# Fitting a nanobody to a helix-turn-helix protein

Our target is a helix-turn-helix protein from Micromonosporaceae, or possibly one domain of it. The site combines largely hydrophobic helical residues with loops rich in proline.

Target sequence: MDSTAITSAEDAPVPASVWTVERIRALGAVTDVATVGEIFGLSRNSAYELARGNRLPVPVLRIGSRYRVSVAAILTALGVPTEHPAPPPPAT

Starting nanobody: EVQLLESGGGEVQPGGSLRLSCAASGFIFSLYGMSWYRQAPGKQREWVSVINVLGRTNYAESVKGRFTISRDNAKNTLYLQMSSLRAEDTAVYYCAKTSVLPGGGRYLHWGQGTLVTVKP

Here is the predicted structure of the unmutated complex.
Amino acid sequence: MDSTAITSAEDAPVPASVWTVERIRALGAVTDVATVGEIFGLSRNSAYELARGNRLPVPVLRIGSRYRVSVAAILTALGVPTEHPAPPPPAT
Amino acid sequence: EVQLLESGGGEVQPGGSLRLSCAASGFIFSLYGMSWYRQAPGKQREWVSVINVLGRTNYAESVKGRFTISRDNAKNTLYLQMSSLRAEDTAVYYCAKTSVLPGGGRYLHWGQGTLVTVKP
């Protein structure tokens, strides 16, 4: 057993948080733009910039000075694989 | 303007293989789920496969084990590797970008399609 490995594990940087489907569902019904950014791999600044420009892959609701995003919309945008077909396209 | 341009279709014998590509532009490709659909003559367009932004995939039962969807975010390109092709796979294949509507549903933006013909 290598004592160096034990020391390295104690000194290792904490890995960045991983967003699983389960963790996303645990957010509740709504979340903020900063959390959307973390889920989609965007910096906080980029996530807010895209929110202001309505360029995020999810609809953003403004309530006063706050942005709110449906957690259900996040899961839909991530395209979480299902056994059911995607909804049909709208009429052209 | 969202543009999706499919290529790689053609004629193939049963049991053969084809690789379809879809070149995407006009949106931030890496932020969107992408899918393949197909439409056989006289039939409704049907879902084939999806790949989400995390790289997770799913397939229609009729193509599982034979088709593989993939994406290259650096090249803004979606792929469908088709193998063990059958006559019933003959269809126009469409690339689709998935958007989320404010009501929580999905809206698909379509490409022009590429024809795959599996000769009997």

Every complex here is modeled, and every binding outcome is a prediction drawn from those models. Numbering runs sequentially along each chain, not by an antibody scheme. Each mutant is made from the best binder so far, which we call the incumbent.

## 1. L31W

The binder is altered by L31W, and its predicted grip on the target loosens. In CDR1, L31 rests against target L42 and P57. With tryptophan, the binder cannot be placed reliably, perhaps because the double ring is too large for that spot. We keep the starting design.

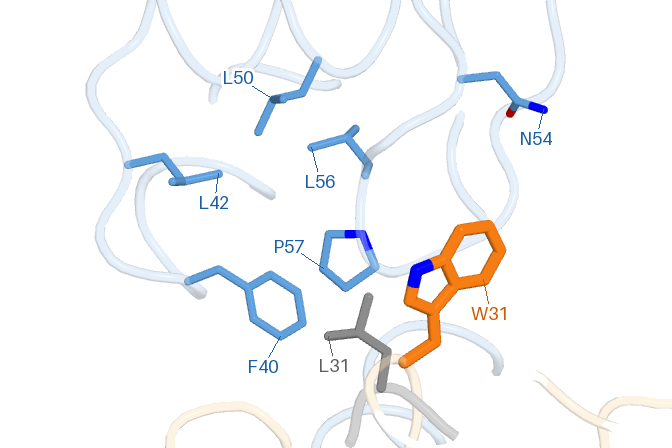
L31W near target L42 and P57, with the old side chain gray, the new one orange and target residues blue. Here and below, any dashes link polar atoms that lie close in one sampled model; the description keeps to bonds found in a majority of the models.

## 2. N52Y and V100L

Following N52Y and V100L, the complex shows improved predicted binding. In CDR2, position 52 gives up a hydrogen bond to the backbone of target L78, and its new ring lies against L78 and G79. In CDR3, L100 meets the same target patch as valine: P59, A73, T76 and A77.

The binder also shifts. Its Y32 and R56 gain hydrogen bonds to the target backbone at R55 and G79, respectively, while its N58 loses one at T82. Leucine may fill the patch better, but we cannot separate the changes. Both go forward.

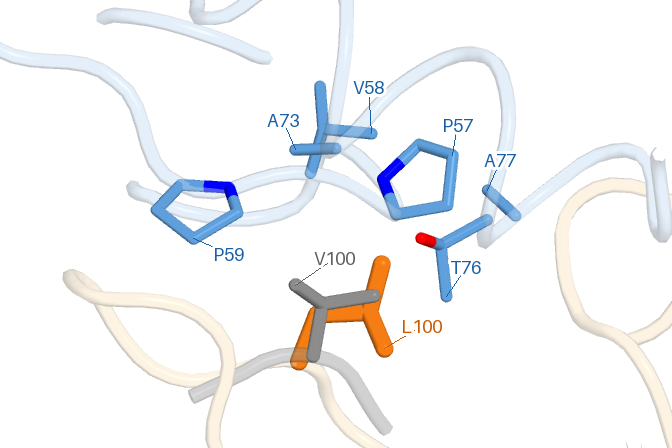
V100L beside target P59, A73, T76 and A77.

## 3. Y32I and L54I

Against the target, the Y32I and L54I mutant is predicted to perform far worse than the incumbent. Binder Y32 leans on target P57 and hydrogen-bonds to the backbone of R55 and L56, while binder L54 touches target L78. The mutant has no dependable placement. Isoleucine lacks tyrosine's hydroxyl and reach, which may matter, though either change could be responsible. We keep neither.

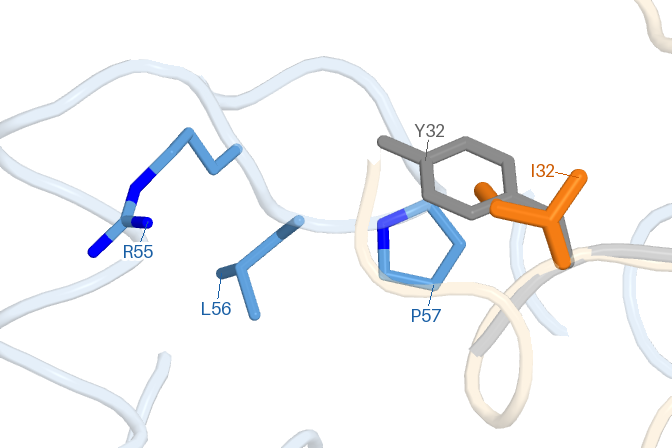
Y32I, overlaid on the earlier design's pose, near target R55, L56 and P57.

## 4. N58M and L100P

The mutant with N58M and L100P is expected to bind less tightly than the incumbent. Binder N58 has no lasting contact at this stage, whereas L100 covers the patch around target A73. The new binding mode is uncertain. Proline shortens the side chain and constrains the backbone, so it is the likelier suspect. The incumbent stays.

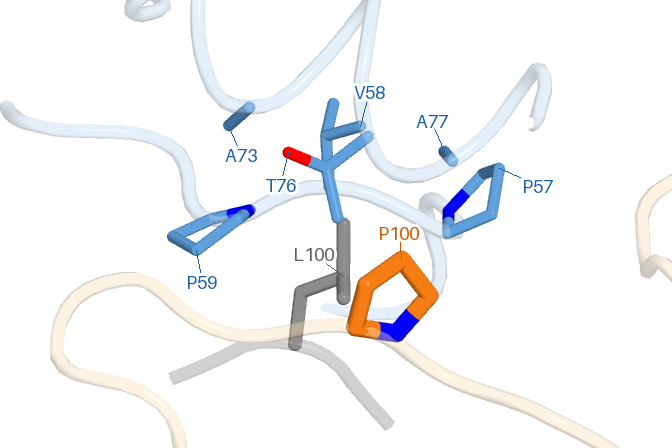
L100P near target P59, A73, T76 and A77.

## 5. Y52R and R106S

Together, Y52R and R106S are strongly unfavorable for predicted binding. Binder Y52 lies against target L78 and G79, and binder R106 only grazes target T76, P85 and P87. The mutant finds no convincing fit. A charge beside the target leucine may be costly, but we cannot tell that apart from shortening residue 106. Both changes are dropped.

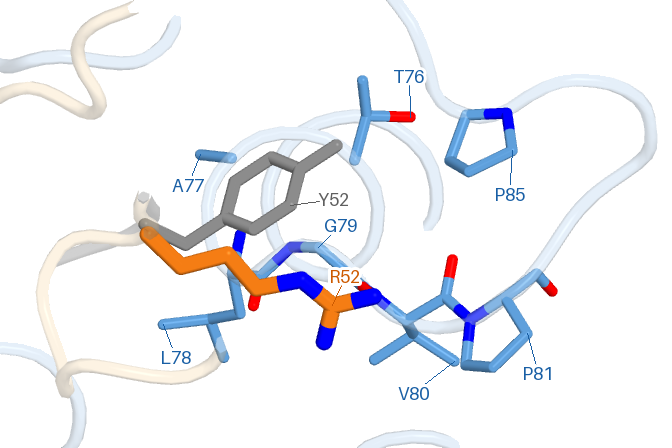
Y52R, overlaid on the earlier design's pose, near target L78 and G79.

## 6. P102L

Carrying P102L, the binder is predicted to bind much like the incumbent. Proline and leucine at this CDR3 position both sit against target P59, so the larger side chain seems to add little. We keep proline.

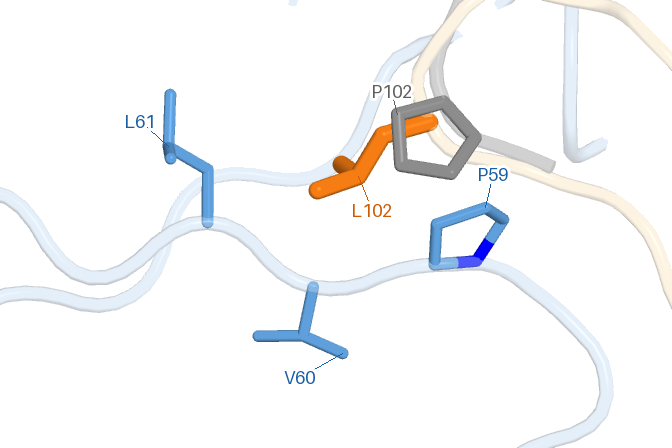
P102L beside target P59, V60 and L61.

## 7. R56N

The binder is altered by R56N, and its modeled grip tightens. In CDR2, arginine hydrogen-bonds to the backbone of target G79, while asparagine bonds to the backbone of both L78 and G79. Here we have a single change to credit, and the short, neutral amide plausibly suits this stretch of backbone better. N56 goes forward.

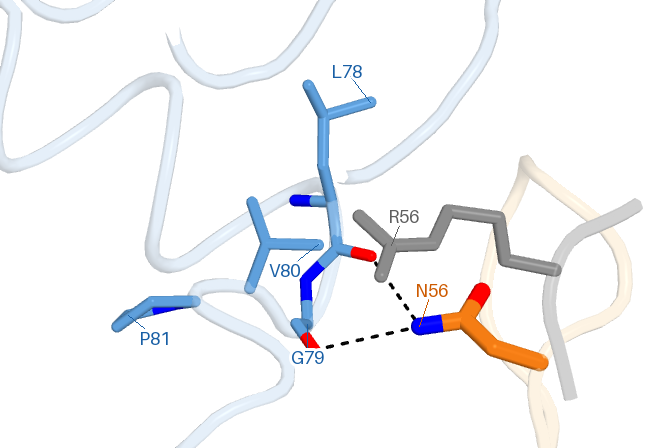
R56N near target L78, G79, V80 and P81.

## 8. Y52N and L101D

Following Y52N and L101D, computed binding improves. Back at position 52, asparagine keeps tyrosine's contact with target L78 and G79 and adds hydrogen bonds to their backbone and to T82. Binder residue 101 merely brushes target P59, before and after.

Again the binder moves. Its V53 gains a backbone-to-backbone hydrogen bond with target L78, its N58 bonds to the backbone of target T82, and its R106 settles against target T76. In exchange, binder Y32 loses its bonds to target R55 and L56, and binder N56 its bond to target G79. The new CDR2 network is a reasonable explanation, though D101 may contribute. This mutant becomes the incumbent.

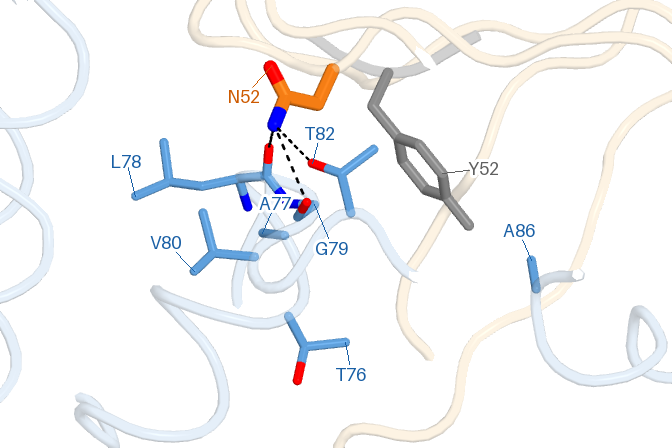
Y52N beside target L78, G79 and T82.

## 9. N58Y and P102A

Against the target, the N58Y and P102A mutant performs about on par with the incumbent in the prediction. Binder residue 58 trades its bond and packing with target T82 for a glancing touch on H84. Binder W47 loses contact with that histidine, and binder N52 loses its bond to target T82. Residue 102 of the binder skims target P59 either way. The contacts do not explain why these losses cost so little. The incumbent stays.

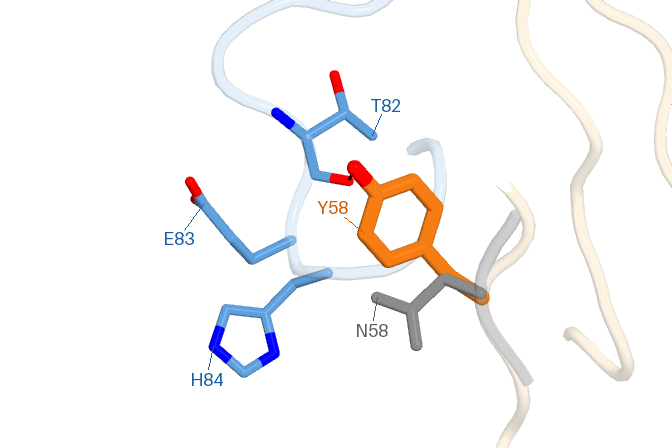
N58Y near target T82, E83 and H84.

## 10. V53I

The complex with the V53I mutant is predicted to hold together far less tightly than the incumbent's. Both side chains contact target F40 and L78, but notice what disappears: the backbone bond from binder residue 53 to target L78, binder L54's contact with that leucine, and binder N52's bond to target T82. One extra carbon may be enough to wedge CDR2 away. Valine stays.

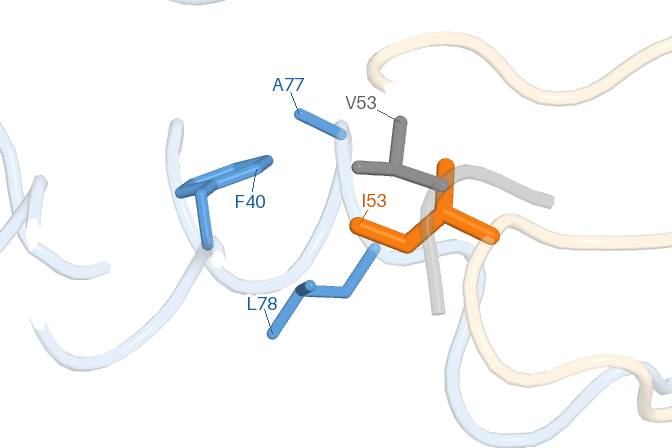
V53I beside target F40, A77 and L78.

## 11. L31F and V53I

L31F with V53I is strongly unfavorable for modeled binding. Binder L31 contacts target F40, L42 and P57, and binder V53 shares F40. With both enlarged, no reliable arrangement emerges. Crowding would fit the earlier results at both positions, although phenylalanine's own effect is not isolated. Neither change is kept.

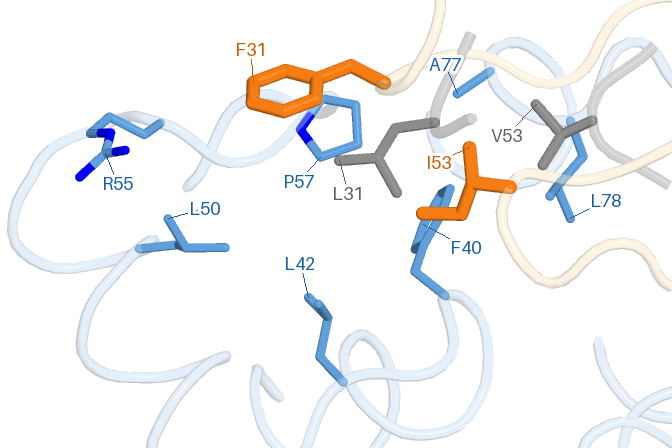
L31F and V53I near target F40, L42, P57 and L78.

## 12. N52D and L108F

Carrying N52D and L108F, the binder is expected to bind far worse than the incumbent. Where binder N52 bonds to target L78, G79 and T82, aspartate makes only faint contact with L78, G79 and V80. The binder shifts, and its L100 leaves target P59. Binder residue 108 has no persistent contact in either form. We may suspect aspartate, whose charged side chain cannot donate a hydrogen bond to a backbone carbonyl. Both changes are discarded.

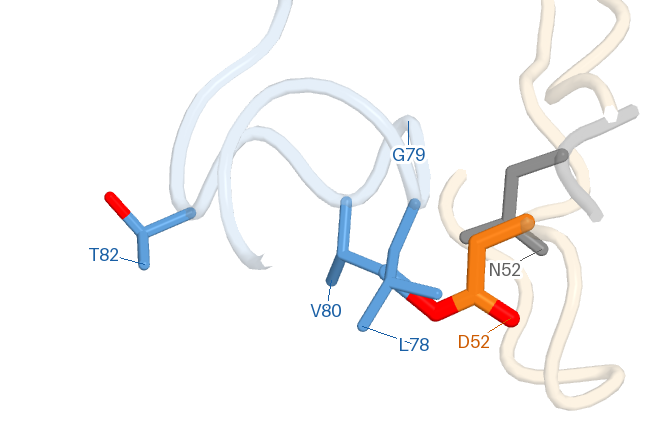
N52D near target L78, G79, V80 and T82.

## 13. N52R and V53Y

The binder is altered by N52R and V53Y, and its predicted grip loosens sharply. The original pair hydrogen-bonds to the target around L78, with valine also touching target F40. The mutant's placement is unresolved. Probably this close approach has no room for two such large side chains. The incumbent stands.

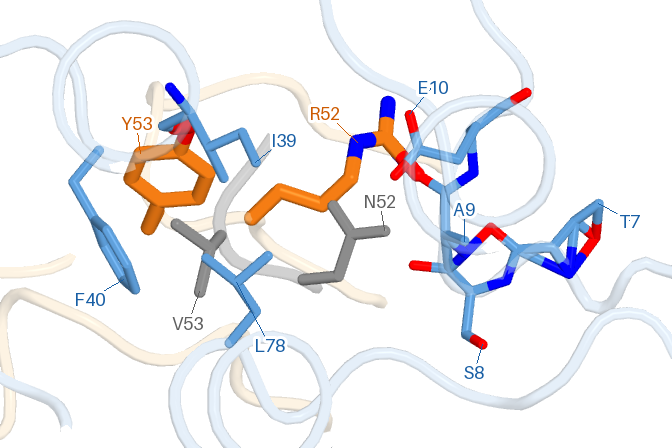
N52R and V53Y with target residues including I39, F40 and L78.

## 14. G33I and N58S

Following G33I and N58S, the complex shows improved predicted binding. In CDR1, glycine hardly reaches target A77, but isoleucine nestles against A77, L78 and G79. Binder S58 still touches target T82, without asparagine's backbone bond. Binder R106 gains a bond to the backbone of target T76, while binder N52 and L54 let go of target L78. Filling the space beside glycine may outweigh those losses, though the credit belongs to the pair. Both go forward.

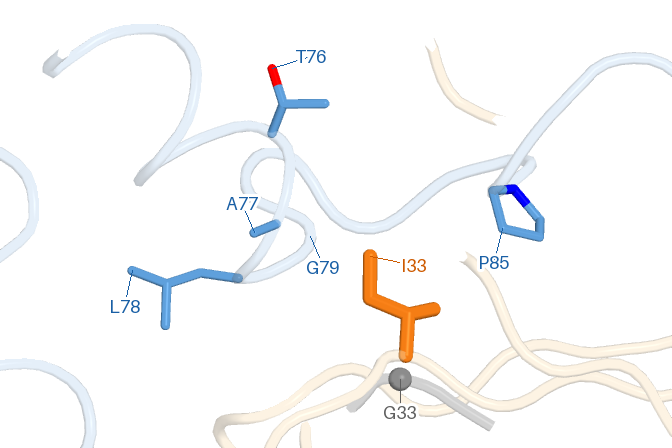
G33I beside target A77, L78 and G79.

## 15. S35M and N56R

Against the target, the S35M and N56R mutant is computed to perform far worse than the incumbent. Binder residue 35 contacts target P85 either way. At binder position 56, arginine only grazes target T82, where asparagine sits closely, and the binder shifts. This agrees with the earlier preference for asparagine, but methionine's bulk could also contribute. We keep neither.

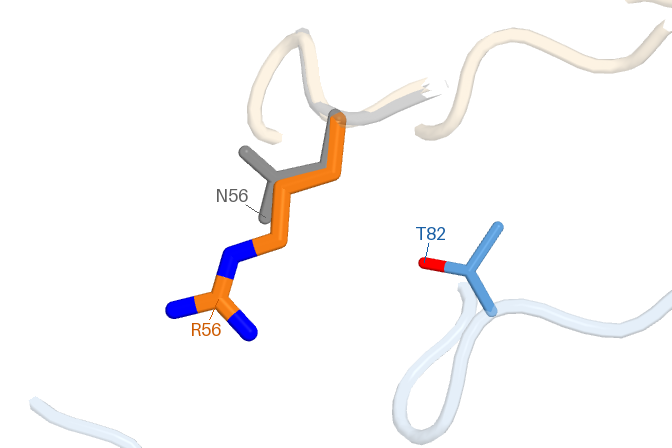
N56R beside target T82.

## 16. G104E

The G104E mutant is predicted to bind far less tightly than the incumbent. This CDR3 glycine lightly touches target P59 and T76, and glutamate makes no consistent contact. So small a loss hardly explains the result; perhaps the loop needs glycine's flexibility or small size. Glycine stays.

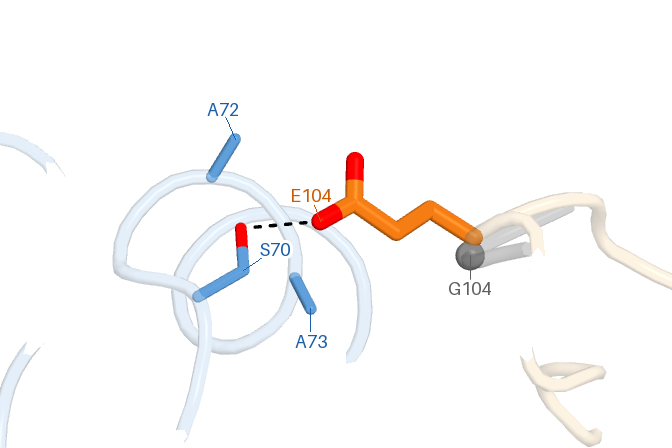
G104E near target S70, A72 and A73.

## What this target wants

Our best design is mutant 14, predicted to bind far better than the start, with a confidently modeled interface. It carries G33I, R56N, N58S, V100L and L101D.

Final sequence: EVQLLESGGGEVQPGGSLRLSCAASGFIFSLYIMSWYRQAPGKQREWVSVINVLGNTSYAESVKGRFTISRDNAKNTLYLQMSSLRAEDTAVYYCAKTSLDPGGGRYLHWGQGTLVTVKP

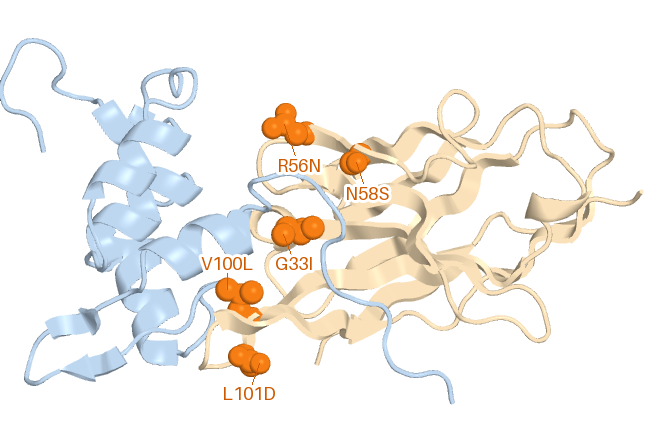
The final complex, with the target pale blue, the binder pale orange and side chains that differ from the start as orange spheres.

So what do the predictions favor? First, closely sized hydrophobic side chains: binder L31 and V53 around target F40, binder I33 against target A77 through G79, and binder L100 over target P59, A73, T76 and A77. The aromatic binder Y32 rests on target P57. Remember that support for I33, L100 and Y32 comes from paired changes.

Second, they favor compact, neutral polar residues in CDR2. Binder N52 hydrogen-bonds to target G79 and T82, and binder N56 and S58 also contact that threonine. Elsewhere, binder R106 bonds to the backbone of target T76, and the untested framework residues Y37, W47 and W110 meet the target's proline-rich stretch from H84 to P89.

Finally, the predictions argue against extra bulk at binder positions 31 and 53, arginine at 56 and glutamate at 104. With less certainty, they also argue against a charge at 52 and proline at 100.